The target is ribonuclease P protein component 1 from an archaeon of the TACK group, a subunit of the enzyme that trims the 5′ end of precursor tRNA. The site is a patch of β-strands and adjoining loops, and the binder is a 125-residue nanobody.

Target sequence: MIKTFVSTIGSRMKIIWSPNKSQIGIEGVIIDDTKNTLVIMDDKGAIYRIGKKGCLFEIKIGNKILKVSGDDLLGDYVRRLEKI

Starting nanobody: QVQLVESGGGLVQTGGSLRLSCAASGRISSRRIIGWFRQAPGKEREFVSSIYLSASVAFYANSVKGRFTISRDNAKNTVYLQMNSLKAEDTAVYYCAAGKLLSNSVIDEESYAYWGQGTQVTVSS

In silico complex, binder last:
């Protein structure tokens, strides 16, 4: 599927749903994209490490806001590029 | 081990510009944050700006937004701080620092493992 690739690093993101309810609503810029996590920095400089599995994210790509399942983002950015 | 060396400091008039360099000896993981801090005489050291190396994502203290730009030259293993529209209150020793691998905040000194010796910036009227 051509939709298995999403460019994440540098994009703004919001957590819409998470198995960890305390994470819902956290918003920031994606600074790292590892096998199982997204790392984001909020507007105050705080860094959050968010598990991908079971999450739903809003990610801003250009002028569009996309709803992206964390399960579809499993595998780090480089490995997801290799699948295309 | 990483050693950081700042350069580019000096004396400049208000409204002027300087570009600071932070050169790293040795290998720095692309997952580290490089930050700039400054310390004026008699004051606590304060956060200025940071960049996340792999993403080139920058963060700025409110006092320098719009005037300072942090950037990276990966080929030279160097981070730059372009300082424009300098004010007297920008006078300080500027330090670059490399973040710990597991940092919780870019603005806290405790998030940084390696520190340079500093370079003096003096802004005169």
């Amino acid at each position: 599927m051509i939709k298995t690739f999403v460019s994440t690093i540098g994009s703004r993101m919001k957590i819409i749903w998470s198995p960890n309810k305390s994470q819902i609503g956290i918003e920031g810029v994606i600074i790292d994209d590892t096998k199982n996590t997204l790392v984001i920095m909020d507007d105050k400089g705080a860094i959050y490490r968010i598990g991908k599995k079971g999450c739903l994210f809003e990610i801003k790509i250009g002028n569009k806001i996309l709803k992206v399942s964390g399960d579809d983002l499993l595998g780090d950015y480089v490995r997801r590029l290799e699948k295309i | 081990q990483v050693q950081l060396v700042e350069s580019g400091g000096g004396l400049v008039q208000t409204g002027g510009s300087l570009r600071l360099s932070c050169a790293a000896s040795g290998r720095i993981s692309s997952r580290r944050i490089i930050g700039w801090f400054r310390q004026a005489p008699g004051k606590e050291r304060e956060f200025v700006s940071s960049i996340y190396l792999s993403a080139s994502v920058a963060f700025y203290a409110n006092s320098v937004k719009g005037r300072f730009t942090i950037s990276r030259d990966n080929a030279k293993n160097t981070v730059y701080l372009q300082m424009n529209s300098l004010k007297a209150e920008d006078t300080a020793v500027y330090y670059c620092a490399a973040g710990k691998l597991l940092s919780n905040s870019v603005i806290d000194e405790e998030s940084y493992a390696y520190w340079g010796q500093g370079t003096q910036v003096t802004v005169s009227s």

Residues are numbered sequentially along each chain, not by an antibody scheme. All structures and changes in binding described here are computed predictions, and none has been checked by experiment.

The target's strands present hydrophobic V29, I31, M41 and I47, charged D32 and R49, and G45, while I9, D43 and K44 lie in nearby loops. Each variant is made from the best design so far, called the incumbent, and compared with it.

The first variant combines F59L in CDR2 with L102S and V106E in CDR3. F59 rests on target M41, D43, K44 and G45, L102 grazes target R49, and V106 lies against target M41 and G45, with a backbone hydrogen bond to the latter. The binder with these substitutions is predicted to be a far weaker hit than the incumbent. No reliable pose emerges. A charge placed against M41 may be costly, but its effect cannot be separated from the rest.

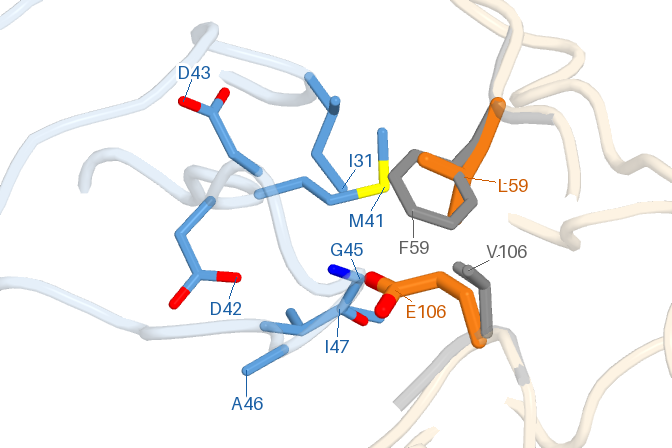
F59L and V106E on the incumbent's pose near target M41, G45 and I47, with old side chains gray, new ones orange and target residues blue. Here and below, any dashes link polar atoms that lie close in one sampled model; the text counts only contacts that most of the models share.

Next come R31N, Y52R, A58L and F59H. R31 in CDR1 forms a salt bridge with target D32, and Y52 in CDR2 covers target I31 and hydrogen-bonds to D32. A58 brushes target M41, on which F59 rests. The mutant should bind the target far less avidly than the incumbent. It cannot be placed with confidence, perhaps because two parts of the interface are disturbed at once.

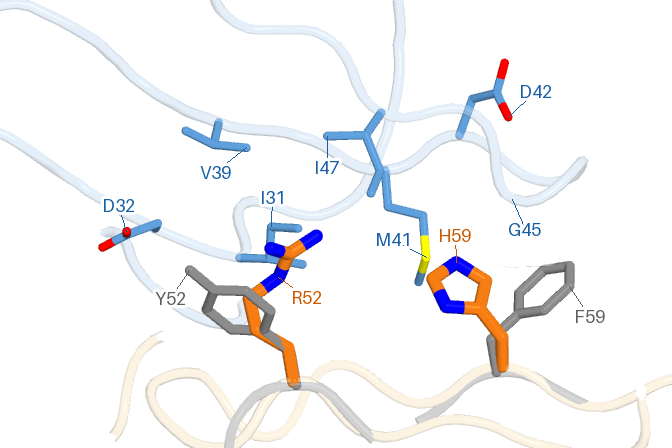
F59H and Y52R on the incumbent's pose, near target I31, D32 and M41.

Y52R is then tried alone, replacing the ring that lies on target I31 and D32. Grafting it onto the incumbent is predicted to loosen its grip greatly, and no trustworthy pose results. Although arginine could in principle pair with D32, its long, charged side chain probably fits poorly in this spot beside I31.

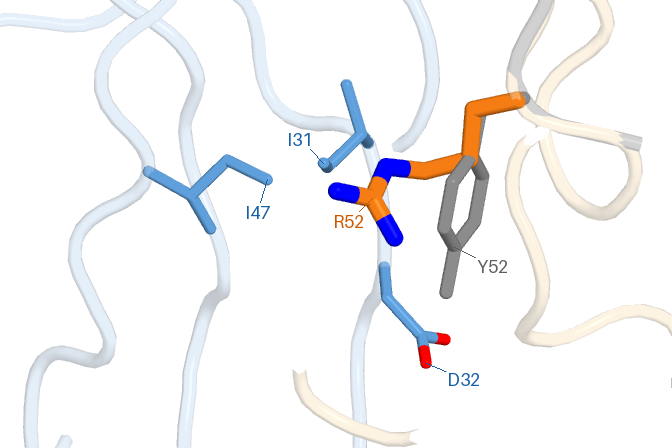
Y52R on the incumbent's pose, near target I31, D32 and I47.

Another variant joins I33L, F59N, S103L and V106L. I33 in CDR1 just reaches target I47, the backbone of S103 hydrogen-bonds to target R49, and F59 and V106 share target M41 and G45. Should the binder carry these substitutions, its predicted affinity will fall steeply. The model gives no dependable contacts. Trading the F59 ring for a small polar group is one plausible cause.

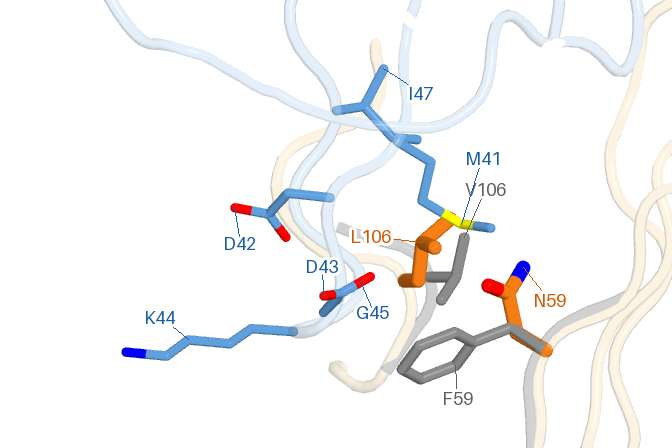
V106L and F59N on the incumbent's pose, near target M41, K44 and G45.

S103P changes only the CDR3 serine whose backbone bonds to target R49. The binder with S103P is predicted to be a stronger hit and becomes the incumbent. Proline keeps that bond and settles against target I47, while binder S105 gains a hydrogen bond to the backbone of target G45. The ring likely both adds nonpolar contact and stiffens the loop in a useful shape.

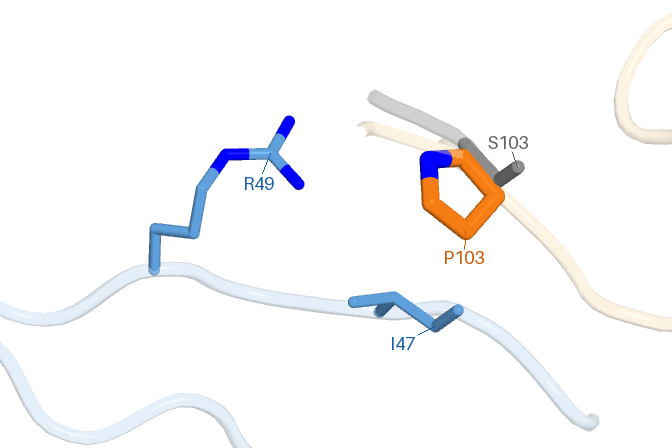
S103P beside target I47 and R49.

A55Y, F59R, P103M and N104Y follow together. A55 in CDR2 skims target I9 and I31, F59 covers target M41 and D43 to G45, P103 meets target I47 and R49, and N104 pairs backbone to backbone with I47. This mutant should bind far less avidly than the incumbent. Its placement is uncertain. Larger side chains may crowd the interface, and the proline's restraint is gone, but no single cause is isolated.

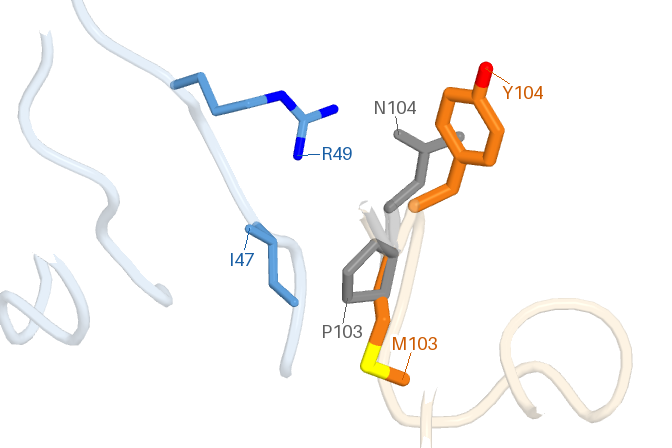
N104Y and P103M on the incumbent's pose, near target I47 and R49.

A58T alters a CDR2 residue in only glancing contact with target M41. Grafting it onto the incumbent leaves the predicted grip about the same, and it is not kept. Threonine touches M41 just as lightly, which suggests that its added atoms find little to engage.

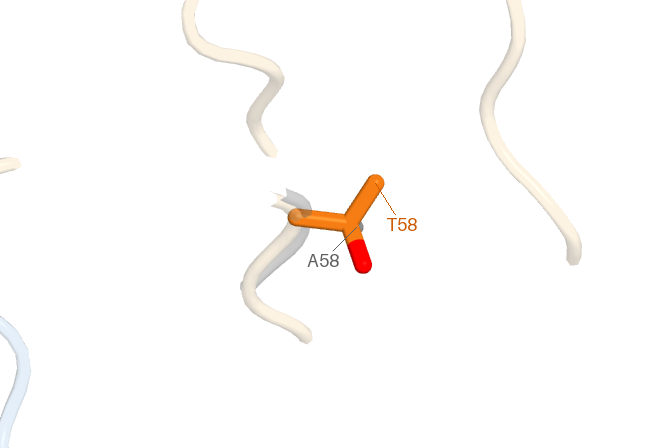
A58T, with no target residue close enough to be drawn.

I33L now appears by itself, at the CDR1 position that grazes target I47. Should the binder carry it, its affinity is expected to hold roughly steady, so the incumbent stays. Leucine makes the same faint contact, and this peripheral position seems to accept either isomer.

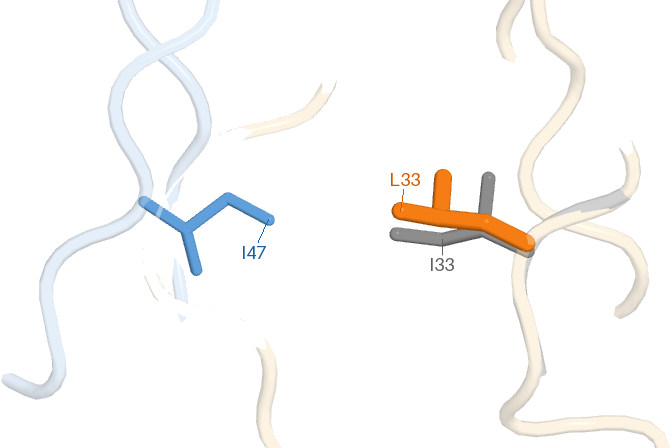
I33L beside target I47.

The next set is R31Y, A55W, V106N and I107D. R31 pairs with target D32, A55 sits close to target I9 and I31, V106 presses on target M41 and G45, and I107 brushes target K44. The resulting binder is predicted to be a far weaker hit than the incumbent. It has no credible pose. The lost positive charge, the bulk of tryptophan and the polar replacement for V106 could each contribute.

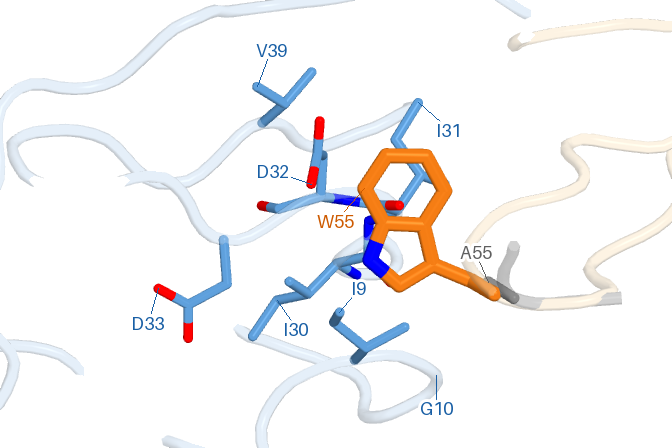
A55W on the incumbent's pose, near target I9, I31 and D32.

S54R replaces a CDR2 serine that scarcely reaches target I31. The S54R mutant should bind more avidly than the incumbent, and it is carried forward. R54 forms a salt bridge with target D32, already the partner of binder R31, and binder A55 closes onto I31. The likely benefit is a new charge pair from a position that was contributing little.

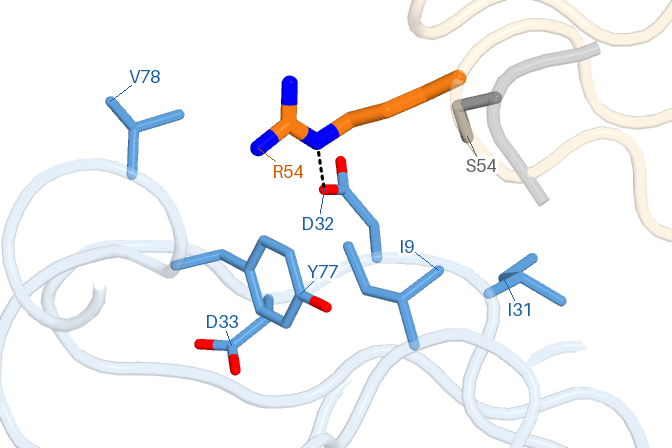
S54R near target I9, I31, D32 and D33.

R31S, Y52D and S105Q are tried together. R31 and Y52 both engage target D32, Y52 also covers target I31, and S105 bonds to the backbone of target G45. Grafting these onto the incumbent is predicted to loosen its grip severely. No pose is reliable, but removing a positive charge and adding a negative one beside D32 would plausibly cause repulsion.

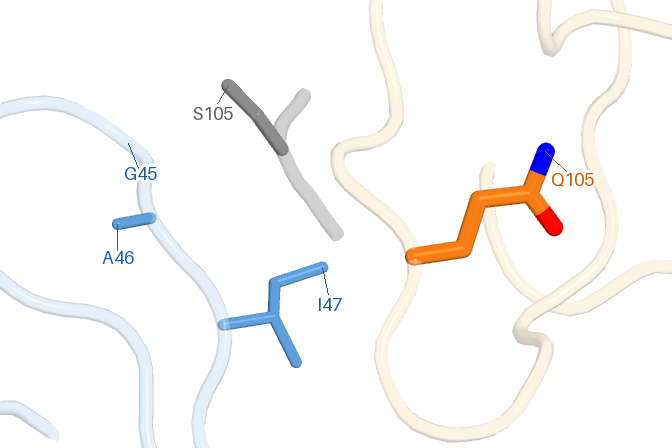
S105Q on the incumbent's pose, near target G45, A46 and I47.

V57L lengthens the CDR2 side chain seated on target V29 and I31. Should the binder carry V57L, its computed affinity will fall sharply. The complex can no longer be modelled with confidence. Since both residues are hydrophobic, shape is the likely issue: valine branches at the β-carbon, next to the backbone, whereas leucine branches one carbon farther out.

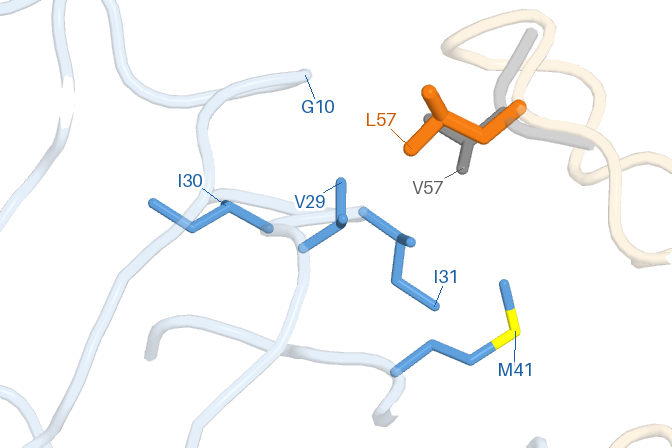
V57L near target V29, I31 and M41.

S111Q changes a CDR3 residue with no lasting target contact. The binder with S111Q is predicted to be a weaker hit than the incumbent. Q111 grazes target I47, and binder L101 gains contact with target I31 and I47. However, binder R31, V57 and P103 lose their packing on target D32, V29 and I47, respectively. In this background the substitution seems to shift the interface at a net cost.

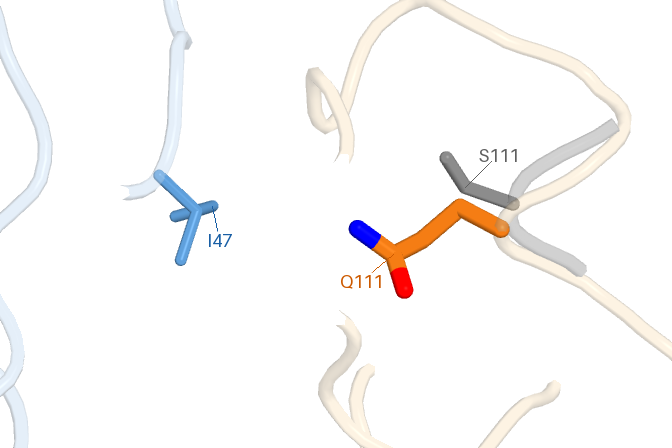
S111Q beside target I47.

A55G, V57I and N104G come as a group. A55 lies on target I31, V57 on target V29 and I31, and N104 bonds through its backbone to target I47. The mutant should bind about as well as the incumbent, which stays. G55 only skims target I9, I57 rests on I9 and I31, and G104 keeps the backbone bond, which needs no side chain. Binder P103 loses its hold on target I47 and R49, so gains and losses may cancel.

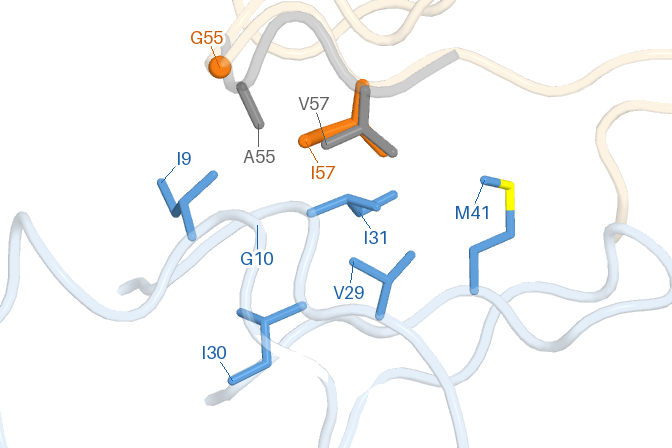
V57I and A55G near target I9, V29 and I31.

V57I is next paired with S56G and I107Q. V57 sits on target V29 and I31, S56 has no stable contact, and I107 lightly touches target K44. Grafting the three onto the incumbent improves its predicted grip, and all are kept. I57 holds both of valine's contacts, and Q107 hydrogen-bonds to the K44 backbone. Binder R54 takes over from R31 in packing against target D32, while binder A55 eases off I31. The new bond and a larger, still β-branched residue at 57 may both help, though neither is tested alone.

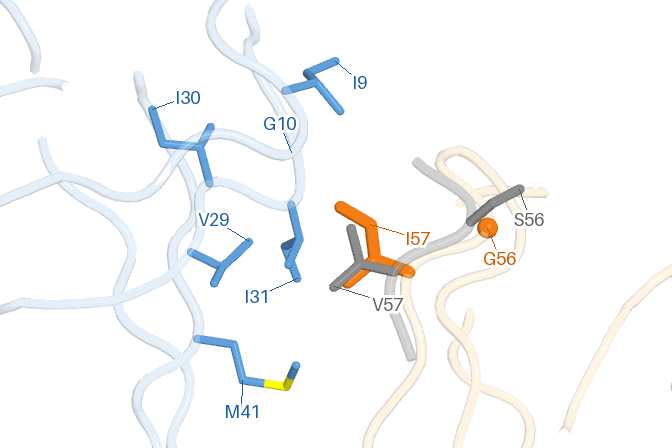
V57I and S56G near target V29, I31 and M41.

Y52K, A55V and I57F all fall in CDR2. Y52 contacts target I31 and D32, A55 grazes target I9 and I31, and I57 covers target V29 and I31. Should the binder carry them, its affinity is expected to drop a long way. Yet K52 forms a salt bridge with D32, V55 meets I9, and F57 lies on V29 and target M41. Packing on D32 passes from binder R54 back to R31. These contacts do not readily explain so large a loss, though position 57 leaving I31 suggests that the ring fits poorly.

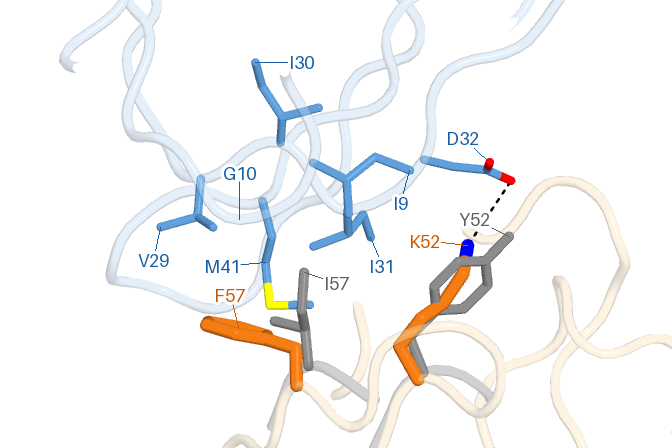
I57F and Y52K near target V29, I31, D32 and M41.

Another variant carries Y52T, N104G, E110A and S111Q. Y52 lies on target I31 and bonds to target D32, N104 pairs with the backbone of target I47, and E110 and S111 make no persistent contact. This binder is predicted to be a stronger hit and becomes the incumbent. T52 keeps only I31, G104 retains the backbone bond, A110 stays clear and Q111 brushes I47. Binder R31, R54 and A55 gain packing on target D32, I9 and I31, respectively, while R54 loses it on D32 and binder F59 on target M41 and D43. A smaller residue at 52 may let CDR2 reseat, but the credit cannot be assigned, and S111Q was unfavorable when tried alone.

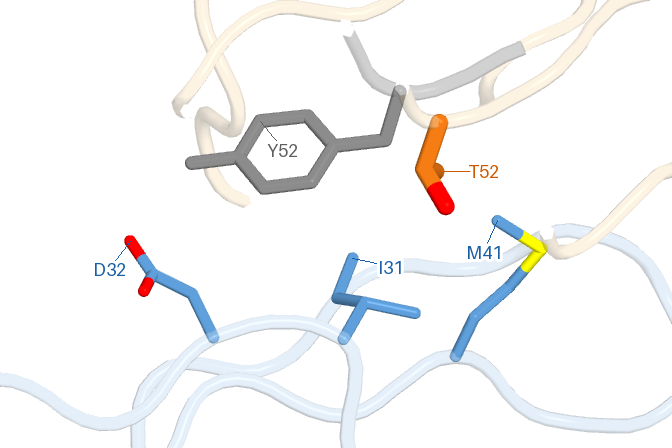
Y52T near target I31, D32 and M41.

P103G removes the proline, which by now only skims target I47 and R49. The P103G mutant should bind far less avidly than the incumbent. Glycine makes the same light contacts, and binder L101 loses its packing on target D32. That seems too little to account for the drop, so the proline's main role is probably to hold CDR3 in shape.

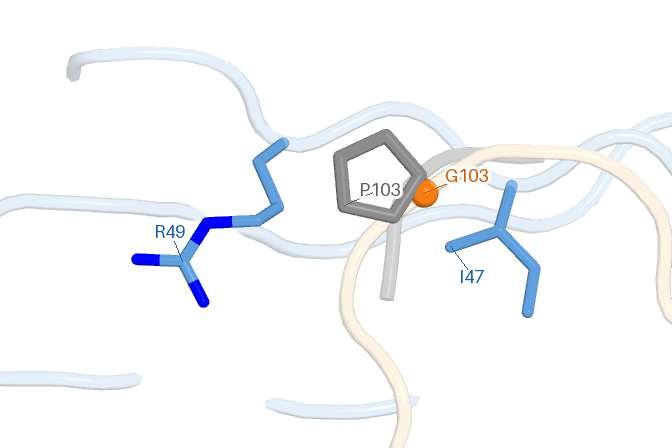
P103G beside target I47 and R49.

The best design overall carries Y52T, S54R, S56G, V57I, S103P, N104G, I107Q, E110A and S111Q. It is predicted to bind far better than the starting nanobody, with a confidently modelled interface.

Final sequence: QVQLVESGGGLVQTGGSLRLSCAASGRISSRRIIGWFRQAPGKEREFVSSITLRAGIAFYANSVKGRFTISRDNAKNTVYLQMNSLKAEDTAVYYCAAGKLLPGSVQDEAQYAYWGQGTQVTVSS

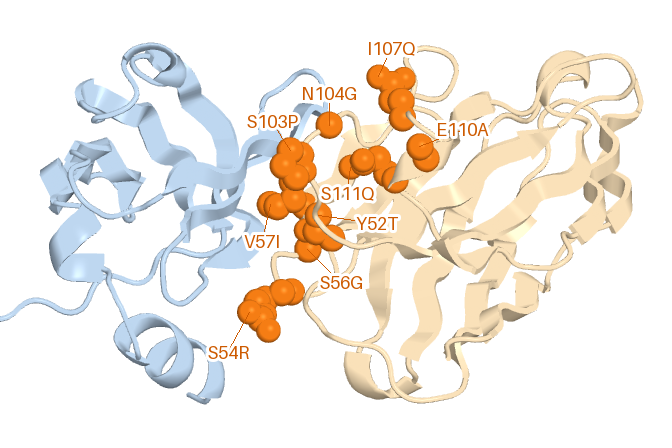
The final complex, with the target pale blue, the binder pale orange and side chains that differ from the start as orange spheres.

Against this target, the predictions favor arginines at binder positions 31 and 54 to pair with target D32, and compact side chains around target I31, here T52, A55 and I57. Position 57 appears to need a β-branched hydrophobic residue. Binder F59 and V106 cover the surface around target G45, and every variant replacing either fares far worse, although neither is changed alone. CDR3 attaches through backbone hydrogen bonds from L101, G104 and V106 to target R49, I47 and G45, with L101 also lying on target I31 and D32. Proline is favored at 103, glycine suffices at 104, and glutamine at 107 may help.

The predictions argue against arginine at 52, leucine at 57 and glycine at 103. With less certainty, because those substitutions come in combinations, they also disfavor other charged residues at 52, bulky ones at 55, an aromatic ring at 57, and polar replacements at 59 or 106.